A tyrosine on a surface loop marks the binding site on this Apple domain of bovine plasma kallikrein, beside a strand whose backbone is open to pairing. Every structure and binding outcome described here comes from prediction, and none has been measured.

Target sequence: CHRSIYKGIDMRGVNFNASKVRSAKECQERCTNNIHCQFFTYATKTFFSAEYRNTCLLKRSPQGTPTRIKVLSDVESGFSLKAC

Starting design, a 94-residue minibinder: MILLDEVTFKKYRIEVFLREEEGRKHATFVITDLDTGQILIVDFFFDSGSKVSKEQIRNVGEAILASFGENDPELYNFLFSLMKYHVEFVLANQ

The two are predicted to dock like this:
Amino acid sequence: CHRSIYKGIDMRGVNFNASKVRSAKECQERCTNNIHCQFFTYATKTFFSAEYRNTCLLKRSPQGTPTRIKVLSDVESGFSLKAC
Amino acid sequence: MILLDEVTFKKYRIEVFLREEEGRKHATFVITDLDTGQILIVDFFFDSGSKVSKEQIRNVGEAILASFGENDPELYNFLFSLMKYHVEFVLANQ
């Protein structure tokens, strides 16, 4: 299982849920507790777009893993802990 | 879009591209698992004054391995070195 939370990268897939949370760890907990979520990206309070600040994006893909990784400031990404 | 490098390491083909879009240079890595056909695209954007830290490259490398279900340190070290080389090359030649 992959417990790490990766700063400064966006892991891309199909976004299916957006919610406000206080941390990437809380976003990971939400992903882990959502049956459809495979990985997530959290936009921090310093993200350039005010709309997405403190936003937890839950994601999935047909392969179960990201299709693209993009270096991006003020986001943090990780995987669901269901497999742990 | 310019092909900078193409290498094969273990079961992975890595193609490295330089592309310029809207005044920004990108180093893009296209990583293919030759056994399964799984493809992962990794983008490093460069704009004026931007840096890519060693920590970001480490995080990208770790995320690549996790995305392929890998934990092989030899693969990690190869990808880290390859990405660091090309990212630094593109930054130095902007």
């Amino acid at each position: 299982c992959h417990r790490s939370i990766y700063k400064g990268i966006d892991m891309r897939g199909v976004n299916f849920n957006a919610s406000k949370v206080r941390s990437a760890k809380e976003c990971q907990e939400r992903c882990t507790n959502n049956i459809h979520c495979q990985f997530f990206t959290y936009a921090t309070k310093t993200f350039f777009s005010a709309e997405y600040r403190n936003t937890c994006l839950l994601k999935r893909s047909p392969q179960g893993t990201p299709t693209r990784i993009k270096v991006l400031s003020d986001v943090e990404s990780g995987f669901s802990l269901k497999a742990c | 879009m310019i092909l900078l490098d193409e290498v094969t390491f273990k079961k992975y083909r890595i193609e490295v591209f330089l592309r310029e879009e809207e005044g920004r240079k990108h180093a893009t890595f296209v990583i293919t698992d030759l056994d399964t056909g799984q493809i992962l695209i990794v983008d490093f954007f460069f704009d004026s004054g931007s840096k890519v830290s060693k920590e970001q490259i480490r995080n990208v490398g770790e995320a690549i391995l996790a995305s392929f279900g890998e934990n092989d340190p030899e693969l990690y070290n190869f990808l880290f070195s390859l990405m660091k080389y090309h990212v630094e090359f593109v930054l130095a030649n902007q």

The binder's fourth strand lies along that target strand, with Ile41 and Asp43 making backbone hydrogen bonds to target Thr67, Ile69 and Val71. Binder Leu40 and Val42 rest against target Ile69, while the binder's helix covers the tyrosine, Tyr6, and reaches target His2 and Phe79. Each candidate carries substitutions in the binder and is compared with the parent, the best design so far.

The first candidate is Val42Phe + Asn59Gln, and the modelled interface deteriorates sharply. Phe42 reaches target Val71 as well as Ile69, and Gln59 keeps the asparagine's contacts with target Tyr6 and Lys7. However, binder Asp43 loses its backbone hydrogen bond to Val71. The aromatic ring may be wedging the paired strands apart, although the two substitutions are not tested separately.

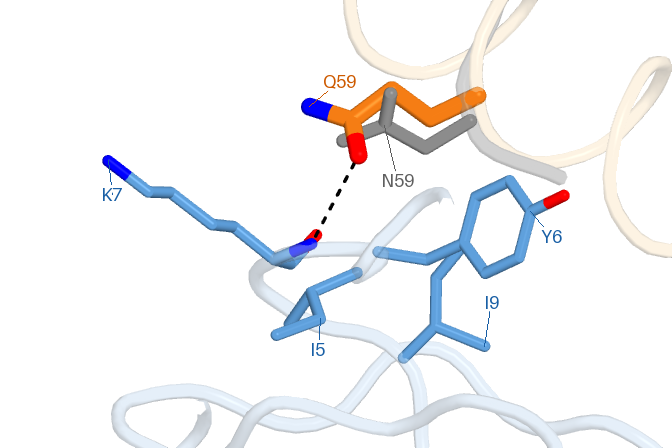
Asn59Gln beside target Ile5, Tyr6, Lys7 and Ile9, with the old side chain gray, the new one orange and target residues blue. The close-ups each come from a single predicted structure, whose polar contacts are dashed; the text goes by what most predictions agree on, which may be fewer bonds.

With Ile41Trp + Ser67Met, the modelled interface deteriorates. Trp41 makes the same contacts as isoleucine. On the helix, Met67 settles against target Met11, Pro66, Ile69 and Phe79, where serine only grazed the surface. Meanwhile binder Gln38, Leu40 and Phe45 lose contacts with target Thr65, Ile69 and Lys70, respectively, so filling one hollow may unsettle the neighbouring strand.

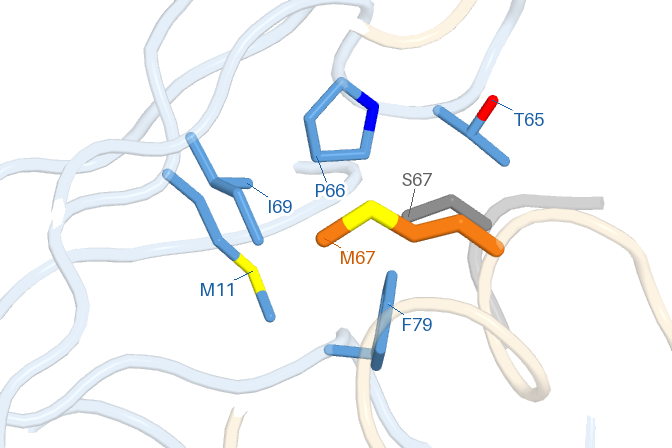
Ser67Met among target Met11, Thr65, Pro66, Ile69 and Phe79.

Phe44Thr leaves the modelled interface essentially unchanged. In the loop after the pairing strand, threonine touches target Val71 just as phenylalanine does, which suggests that this contact needs no aromatic ring. A candidate that merely ties is not carried forward.

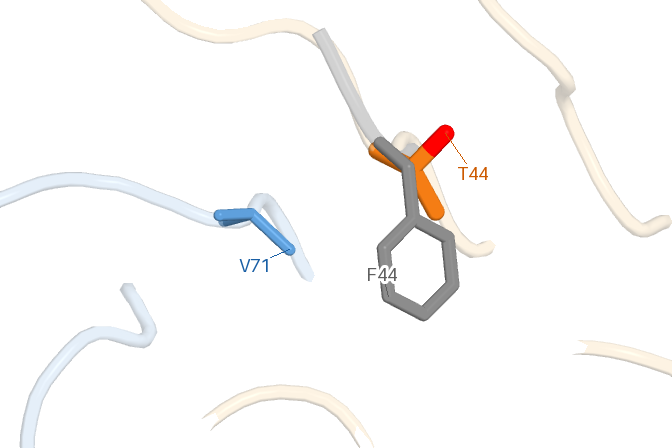
Phe44Thr next to target Val71.

Under Phe45Gln, the modelled interface holds level. The loop phenylalanine lies against target Lys70, whereas glutamine hardly reaches it, and the salt bridge from binder Asp43 to target Arg68 also disappears. Neither contact appears decisive in this parent.

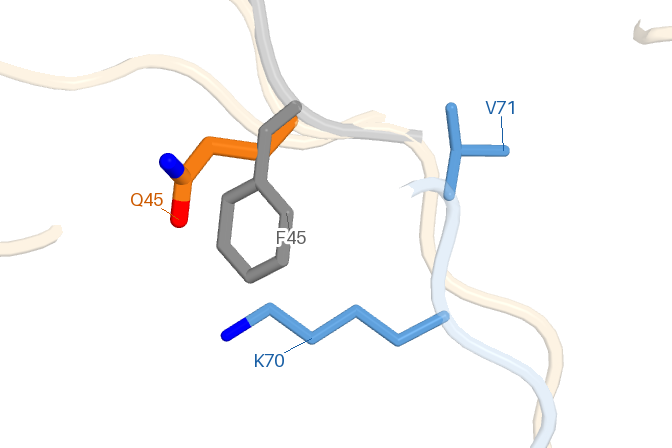
Phe45Gln with target Lys70 and Val71.

Ile41Gln + Ala63Val makes no appreciable difference to the modelled interface. Gln41 preserves the strand pairing, which uses backbone atoms. On the helix, Val63 adds target Met11 and Ile69 to alanine's contact with Tyr6, but binder Leu40 comes away from Ile69. One hydrophobic contact may simply be replacing another.

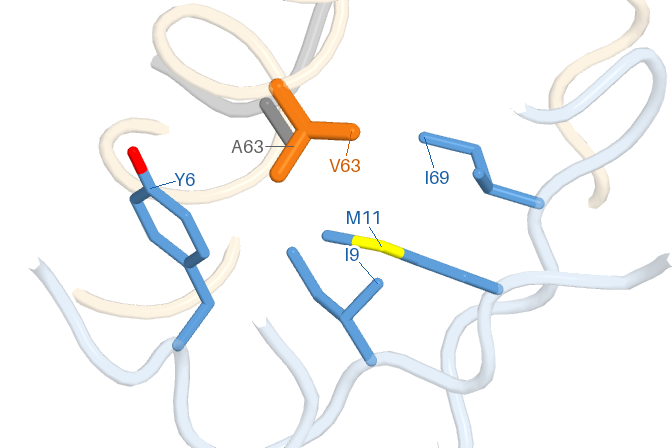
Ala63Val facing target Tyr6, Ile9, Met11 and Ile69.

When the candidate is Gln38Asp + Ile41Gln, the modelled interface deteriorates. The shorter, charged Asp38 hydrogen-bonds to target Gln63 instead of Thr65, and binder Asn59 no longer leans on target Tyr6. Gln41 again keeps its position's contacts, so suspicion falls on the aspartate, though it is never tried alone.

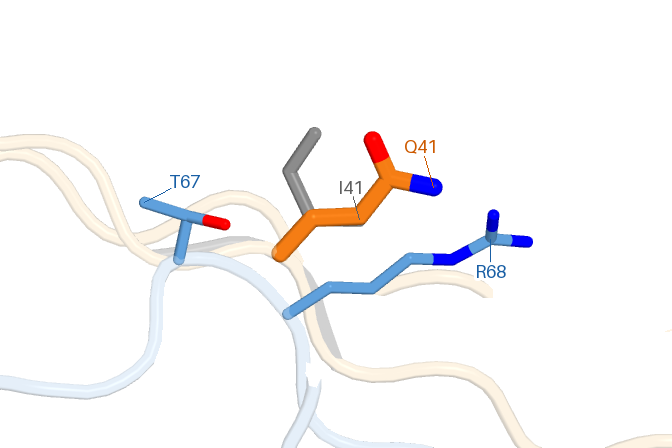
Ile41Gln alongside target Thr67 and Arg68.

With Val42Ile, the modelled interface improves, and this candidate becomes the parent. Position 42 still meets target Ile69, and binder Gln56 now touches target Gly8 and hydrogen-bonds to its backbone. Isoleucine keeps valine's strand-friendly branching while adding one carbon, plausibly enough for a closer fit without disturbing the pairing.

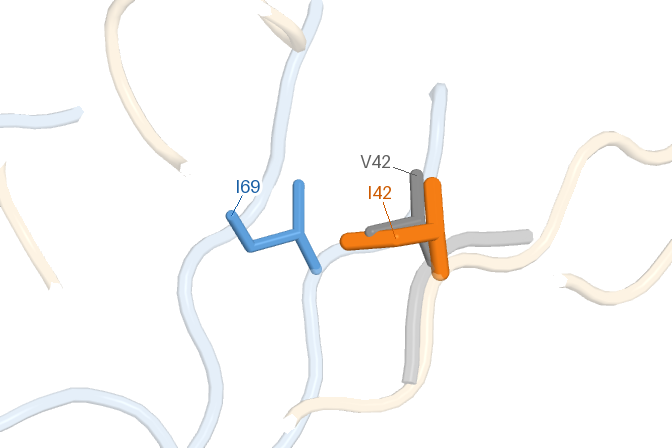
Val42Ile against target Ile69.

Ile42Trp + Phe45Asp causes the modelled interface to deteriorate. Trp42 spans target Ile69 and Val71, and Asp45 forms a salt bridge with target Lys70. Yet binder Leu40 leaves target Thr67 and Arg68, and binder Asp43 loses its backbone bond to Val71. The same bond is lost in the Phe42 candidate, strengthening the inference that aromatics are too bulky here.

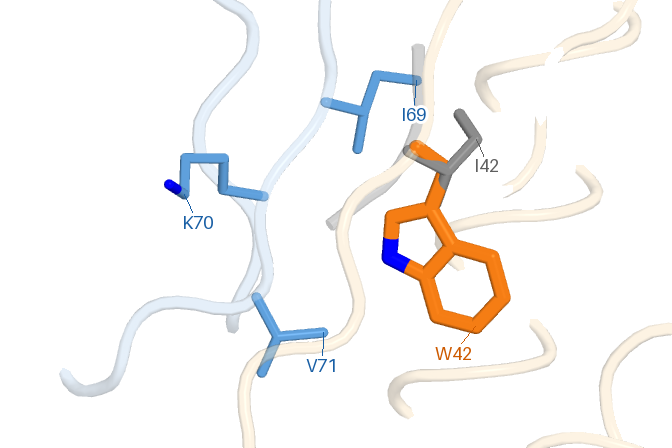
Ile42Trp beside target Ile69, Lys70 and Val71.

For Leu40Asp + Ile42Val, the modelled interface deteriorates severely. Leucine lies across target Thr67, Arg68 and Ile69, but aspartate only brushes Pro66. Val42 scarcely reaches Ile69, and binder Ile41 loses its backbone bond to Thr67. Returning to valine undoes the earlier gain, and the further damage probably comes from placing a short, charged group where a hydrophobic one supports the strand.

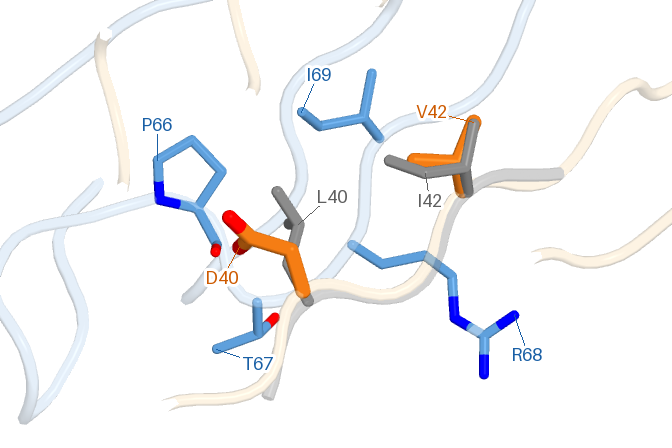
Leu40Asp + Ile42Val along target Pro66, Thr67, Arg68 and Ile69.

After Ile41Leu + Val52Leu, the modelled interface is much as before. Leu41 retains the backbone bonds and the contact with target Arg68, while loop position 52 gives up a marginal contact with target Val71. Binder Gln56 also releases target Gly8 at no evident cost, so that contact is unlikely to explain the benefit of Ile42 by itself.

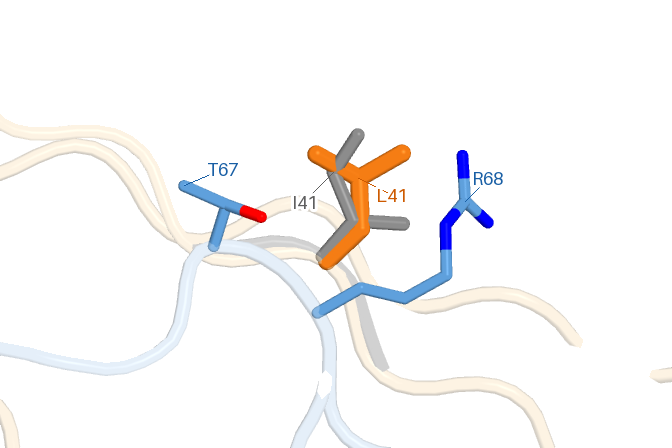
Ile41Leu next to target Thr67 and Arg68.

Next comes Val30Ile + Ala66Ile, with which the modelled interface improves slightly, and both substitutions enter the parent. Ile66 keeps alanine's contacts with target His2 and Phe79 and extends to Tyr6, which also gains a hydrogen bond from binder Glu62. A larger hydrophobic side chain plausibly suits this cluster of rings. Position 30, on the third strand, has no lasting target contact but could contribute through the binder's fold.

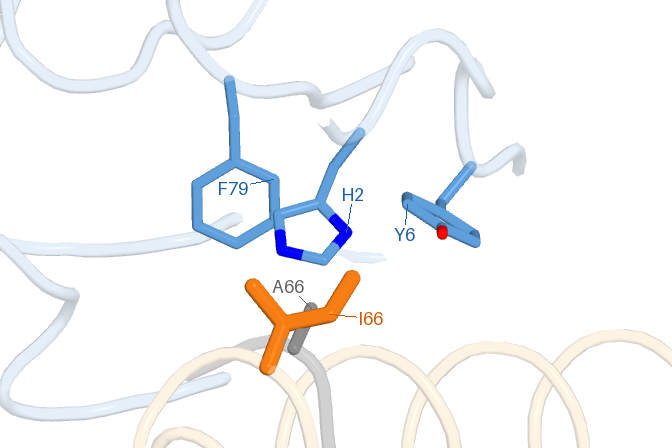
Ala66Ile among target His2, Tyr6 and Phe79.

Gly61Val neither improves nor weakens the modelled interface. Neither residue at this helix position engages the target, and new contacts between binder Gln38 and target Gln63 bring no visible benefit.

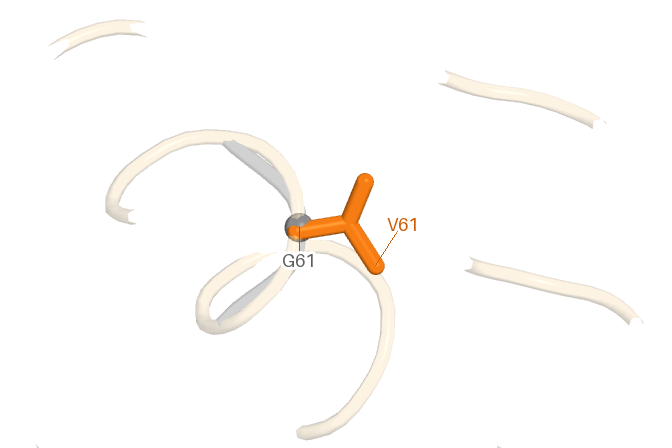
Gly61Val, with no target residue near enough to draw.

With Phe44Val, the modelled interface stays about the same. Valine maintains the contact with target Val71, as threonine does earlier. Aromatic, small polar and small aliphatic side chains therefore all seem adequate here.

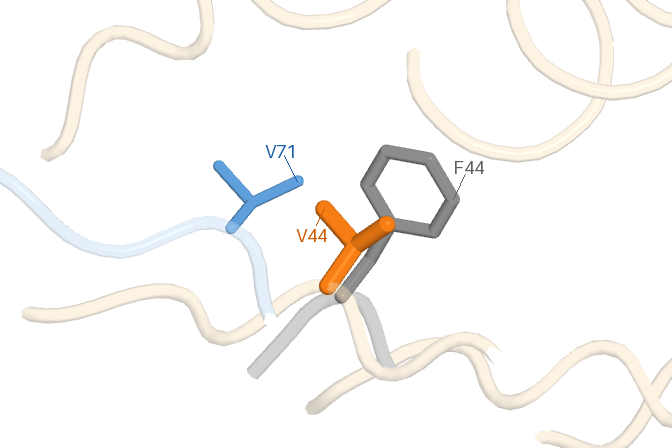
Phe44Val beside target Val71.

Asp47Glu + Ser50Glu leaves the modelled interface on a par with the parent's. Glu50 gains a hydrogen bond to target Ser73, while position 47 stays out of steady contact. A bond on an exposed loop competes with water, which may be why it adds so little.

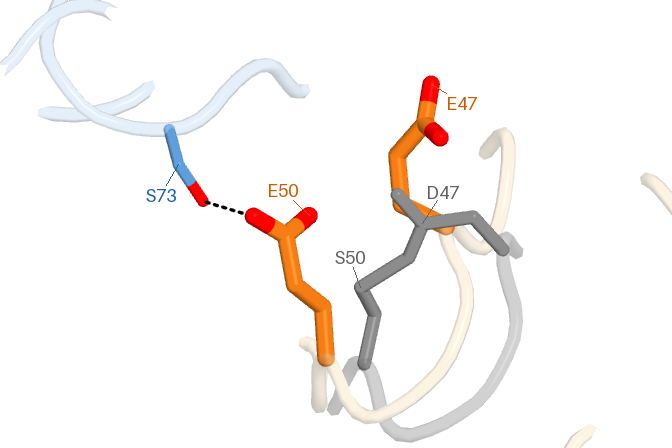
Asp47Glu + Ser50Glu with target Ser73.

Given Phe46Asp + Asp47Glu, the modelled interface improves slightly, and the pair is carried forward. Phe46 has no stable partner, whereas Asp46 nestles against target Val71, Leu72 and Ser73 and hydrogen-bonds to the serine's backbone and side chain. Glu47 now forms a salt bridge with target Lys70, which binder Phe45 vacates. Since Glu47 makes no such bridge in the preceding candidate, Asp46 may reposition the loop so that both acids engage.

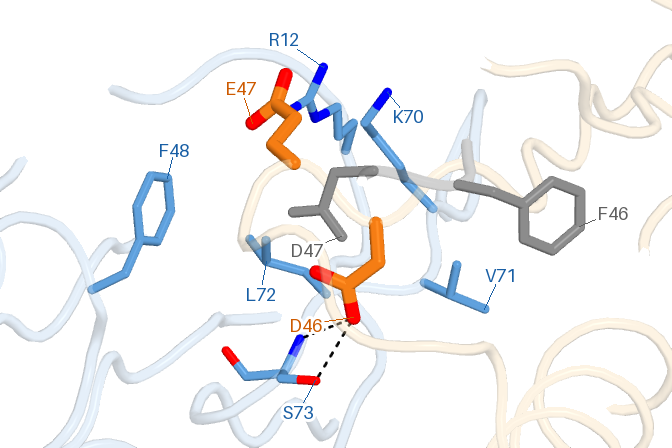
Phe46Asp + Asp47Glu with target Arg12, Phe48, Lys70, Val71, Leu72 and Ser73, the old binder overlaid on the new pose.

Asp46Glu keeps the modelled interface steady. The longer acid retains both hydrogen bonds to target Ser73 and still touches Val71, though it no longer fits closely against Leu72 and Ser73. The hydrogen bonding seems to matter more than the exact length.

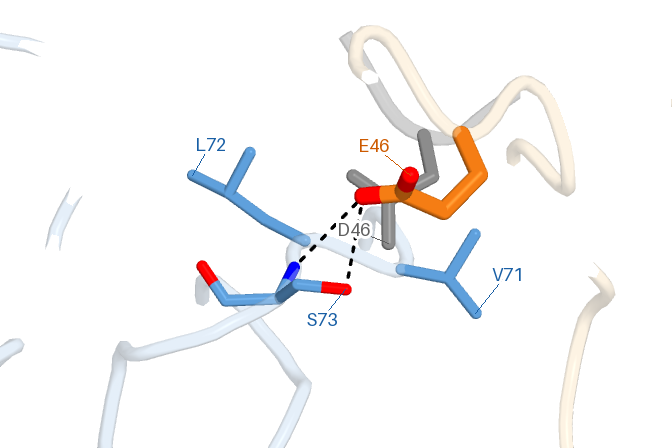
Asp46Glu near target Val71, Leu72 and Ser73.

With Asp46Leu + Ile64Val, the modelled interface deteriorates. Leucine's side chain cannot hydrogen-bond to target Ser73 and finds no steady contact, and binder Glu47 stops lying against target Lys70. Helix position 64 only skims target Ile69 with either residue, although binder Ile42 loses its own contact there. The missing loop anchor is the likelier cause, but Val64 may share the blame.

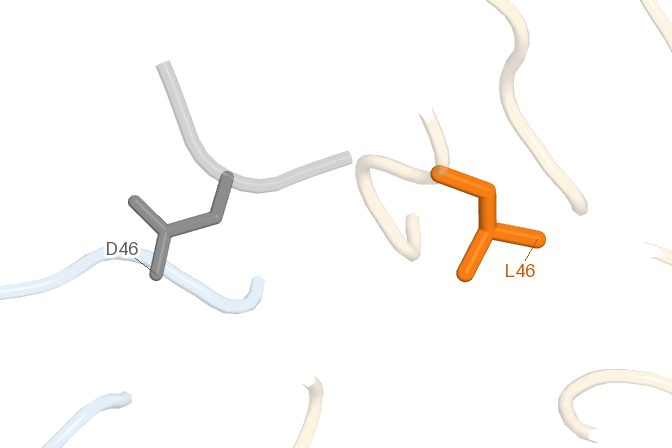
Asp46Leu, the old binder overlaid on the new pose, with no target residue close enough to show.

Ile66Val + Ser67Val produces no clear shift in the modelled interface. Val66 holds target His2 and Phe79 but falls short of Tyr6, while position 67 trades a backbone hydrogen bond to target Thr65 for nonpolar contact with Thr65 and Pro66. The effects may cancel, or both may be small.

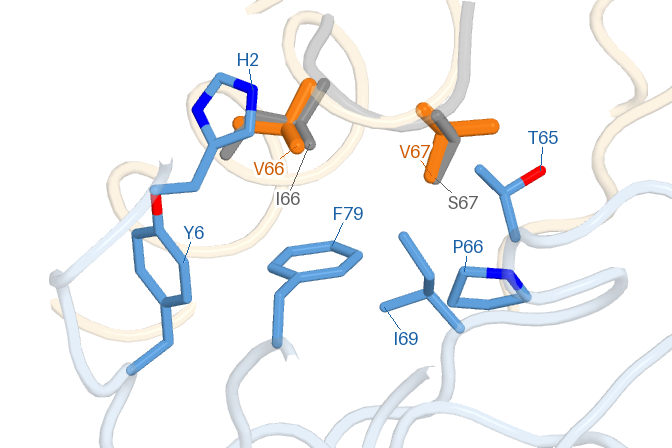
Ile66Val + Ser67Val facing target His2, Tyr6, Thr65, Pro66, Ile69 and Phe79.

Under Ile64Thr + Ser67Thr, the modelled interface is effectively unchanged. Thr67 makes the same trade as valine at target Thr65 and Pro66, and Thr64 remains at the fringe of target Ile69. Binder Ile42 again loses its contact with Ile69, this time without penalty, which supports the loop as the explanation for the Leu46 candidate.

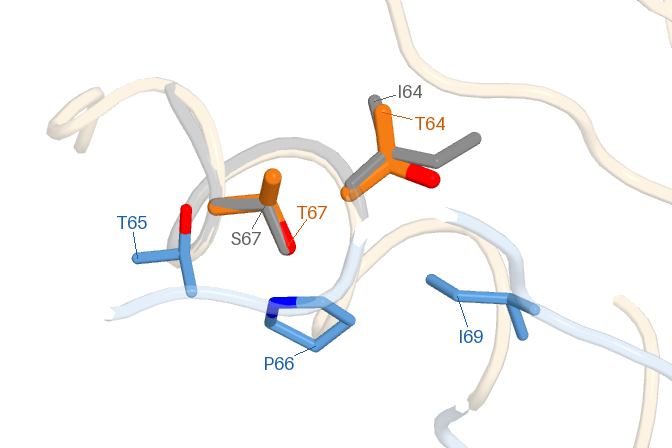
Ile64Thr + Ser67Thr beside target Thr65, Pro66 and Ile69.

The best design overall carries Val30Ile + Val42Ile + Phe46Asp + Asp47Glu + Ala66Ile. Its modelled interface is greatly improved over the starting one and is predicted with confidence.

Final sequence: MILLDEVTFKKYRIEVFLREEEGRKHATFIITDLDTGQILIIDFFDESGSKVSKEQIRNVGEAILISFGENDPELYNFLFSLMKYHVEFVLANQ

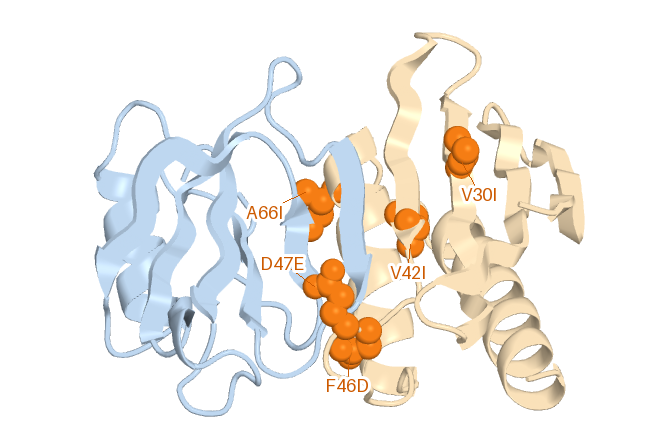
The whole final complex, with the target pale blue, the binder pale orange and side chains that differ from the start as orange spheres.

Against this target, the predictions favor a binder strand whose backbone pairs fully with target Thr67, Ile69 and Val71, supported by aliphatic side chains: leucine at binder position 40 and isoleucine at 42. In the following loop, they favor an acid of either length at 46 to hydrogen-bond with target Ser73, together with glutamate at 47 for target Lys70. On the helix, a branched hydrophobic residue at 66 appears to suit target His2, Tyr6 and Phe79, with binder Asn59 and Glu62 also flanking the tyrosine.

Binder positions 41, 44 and 45 tolerate a range of side chains, and 67 accepts small ones. The substitutions to avoid, each seen only in combination, are aspartate at 38 or 40, an aromatic at 42, leucine in place of the acid at 46, and tryptophan at 41 paired with methionine at 67. Above all, extra side-chain contact is not predicted to help binding when it comes at the expense of backbone pairing.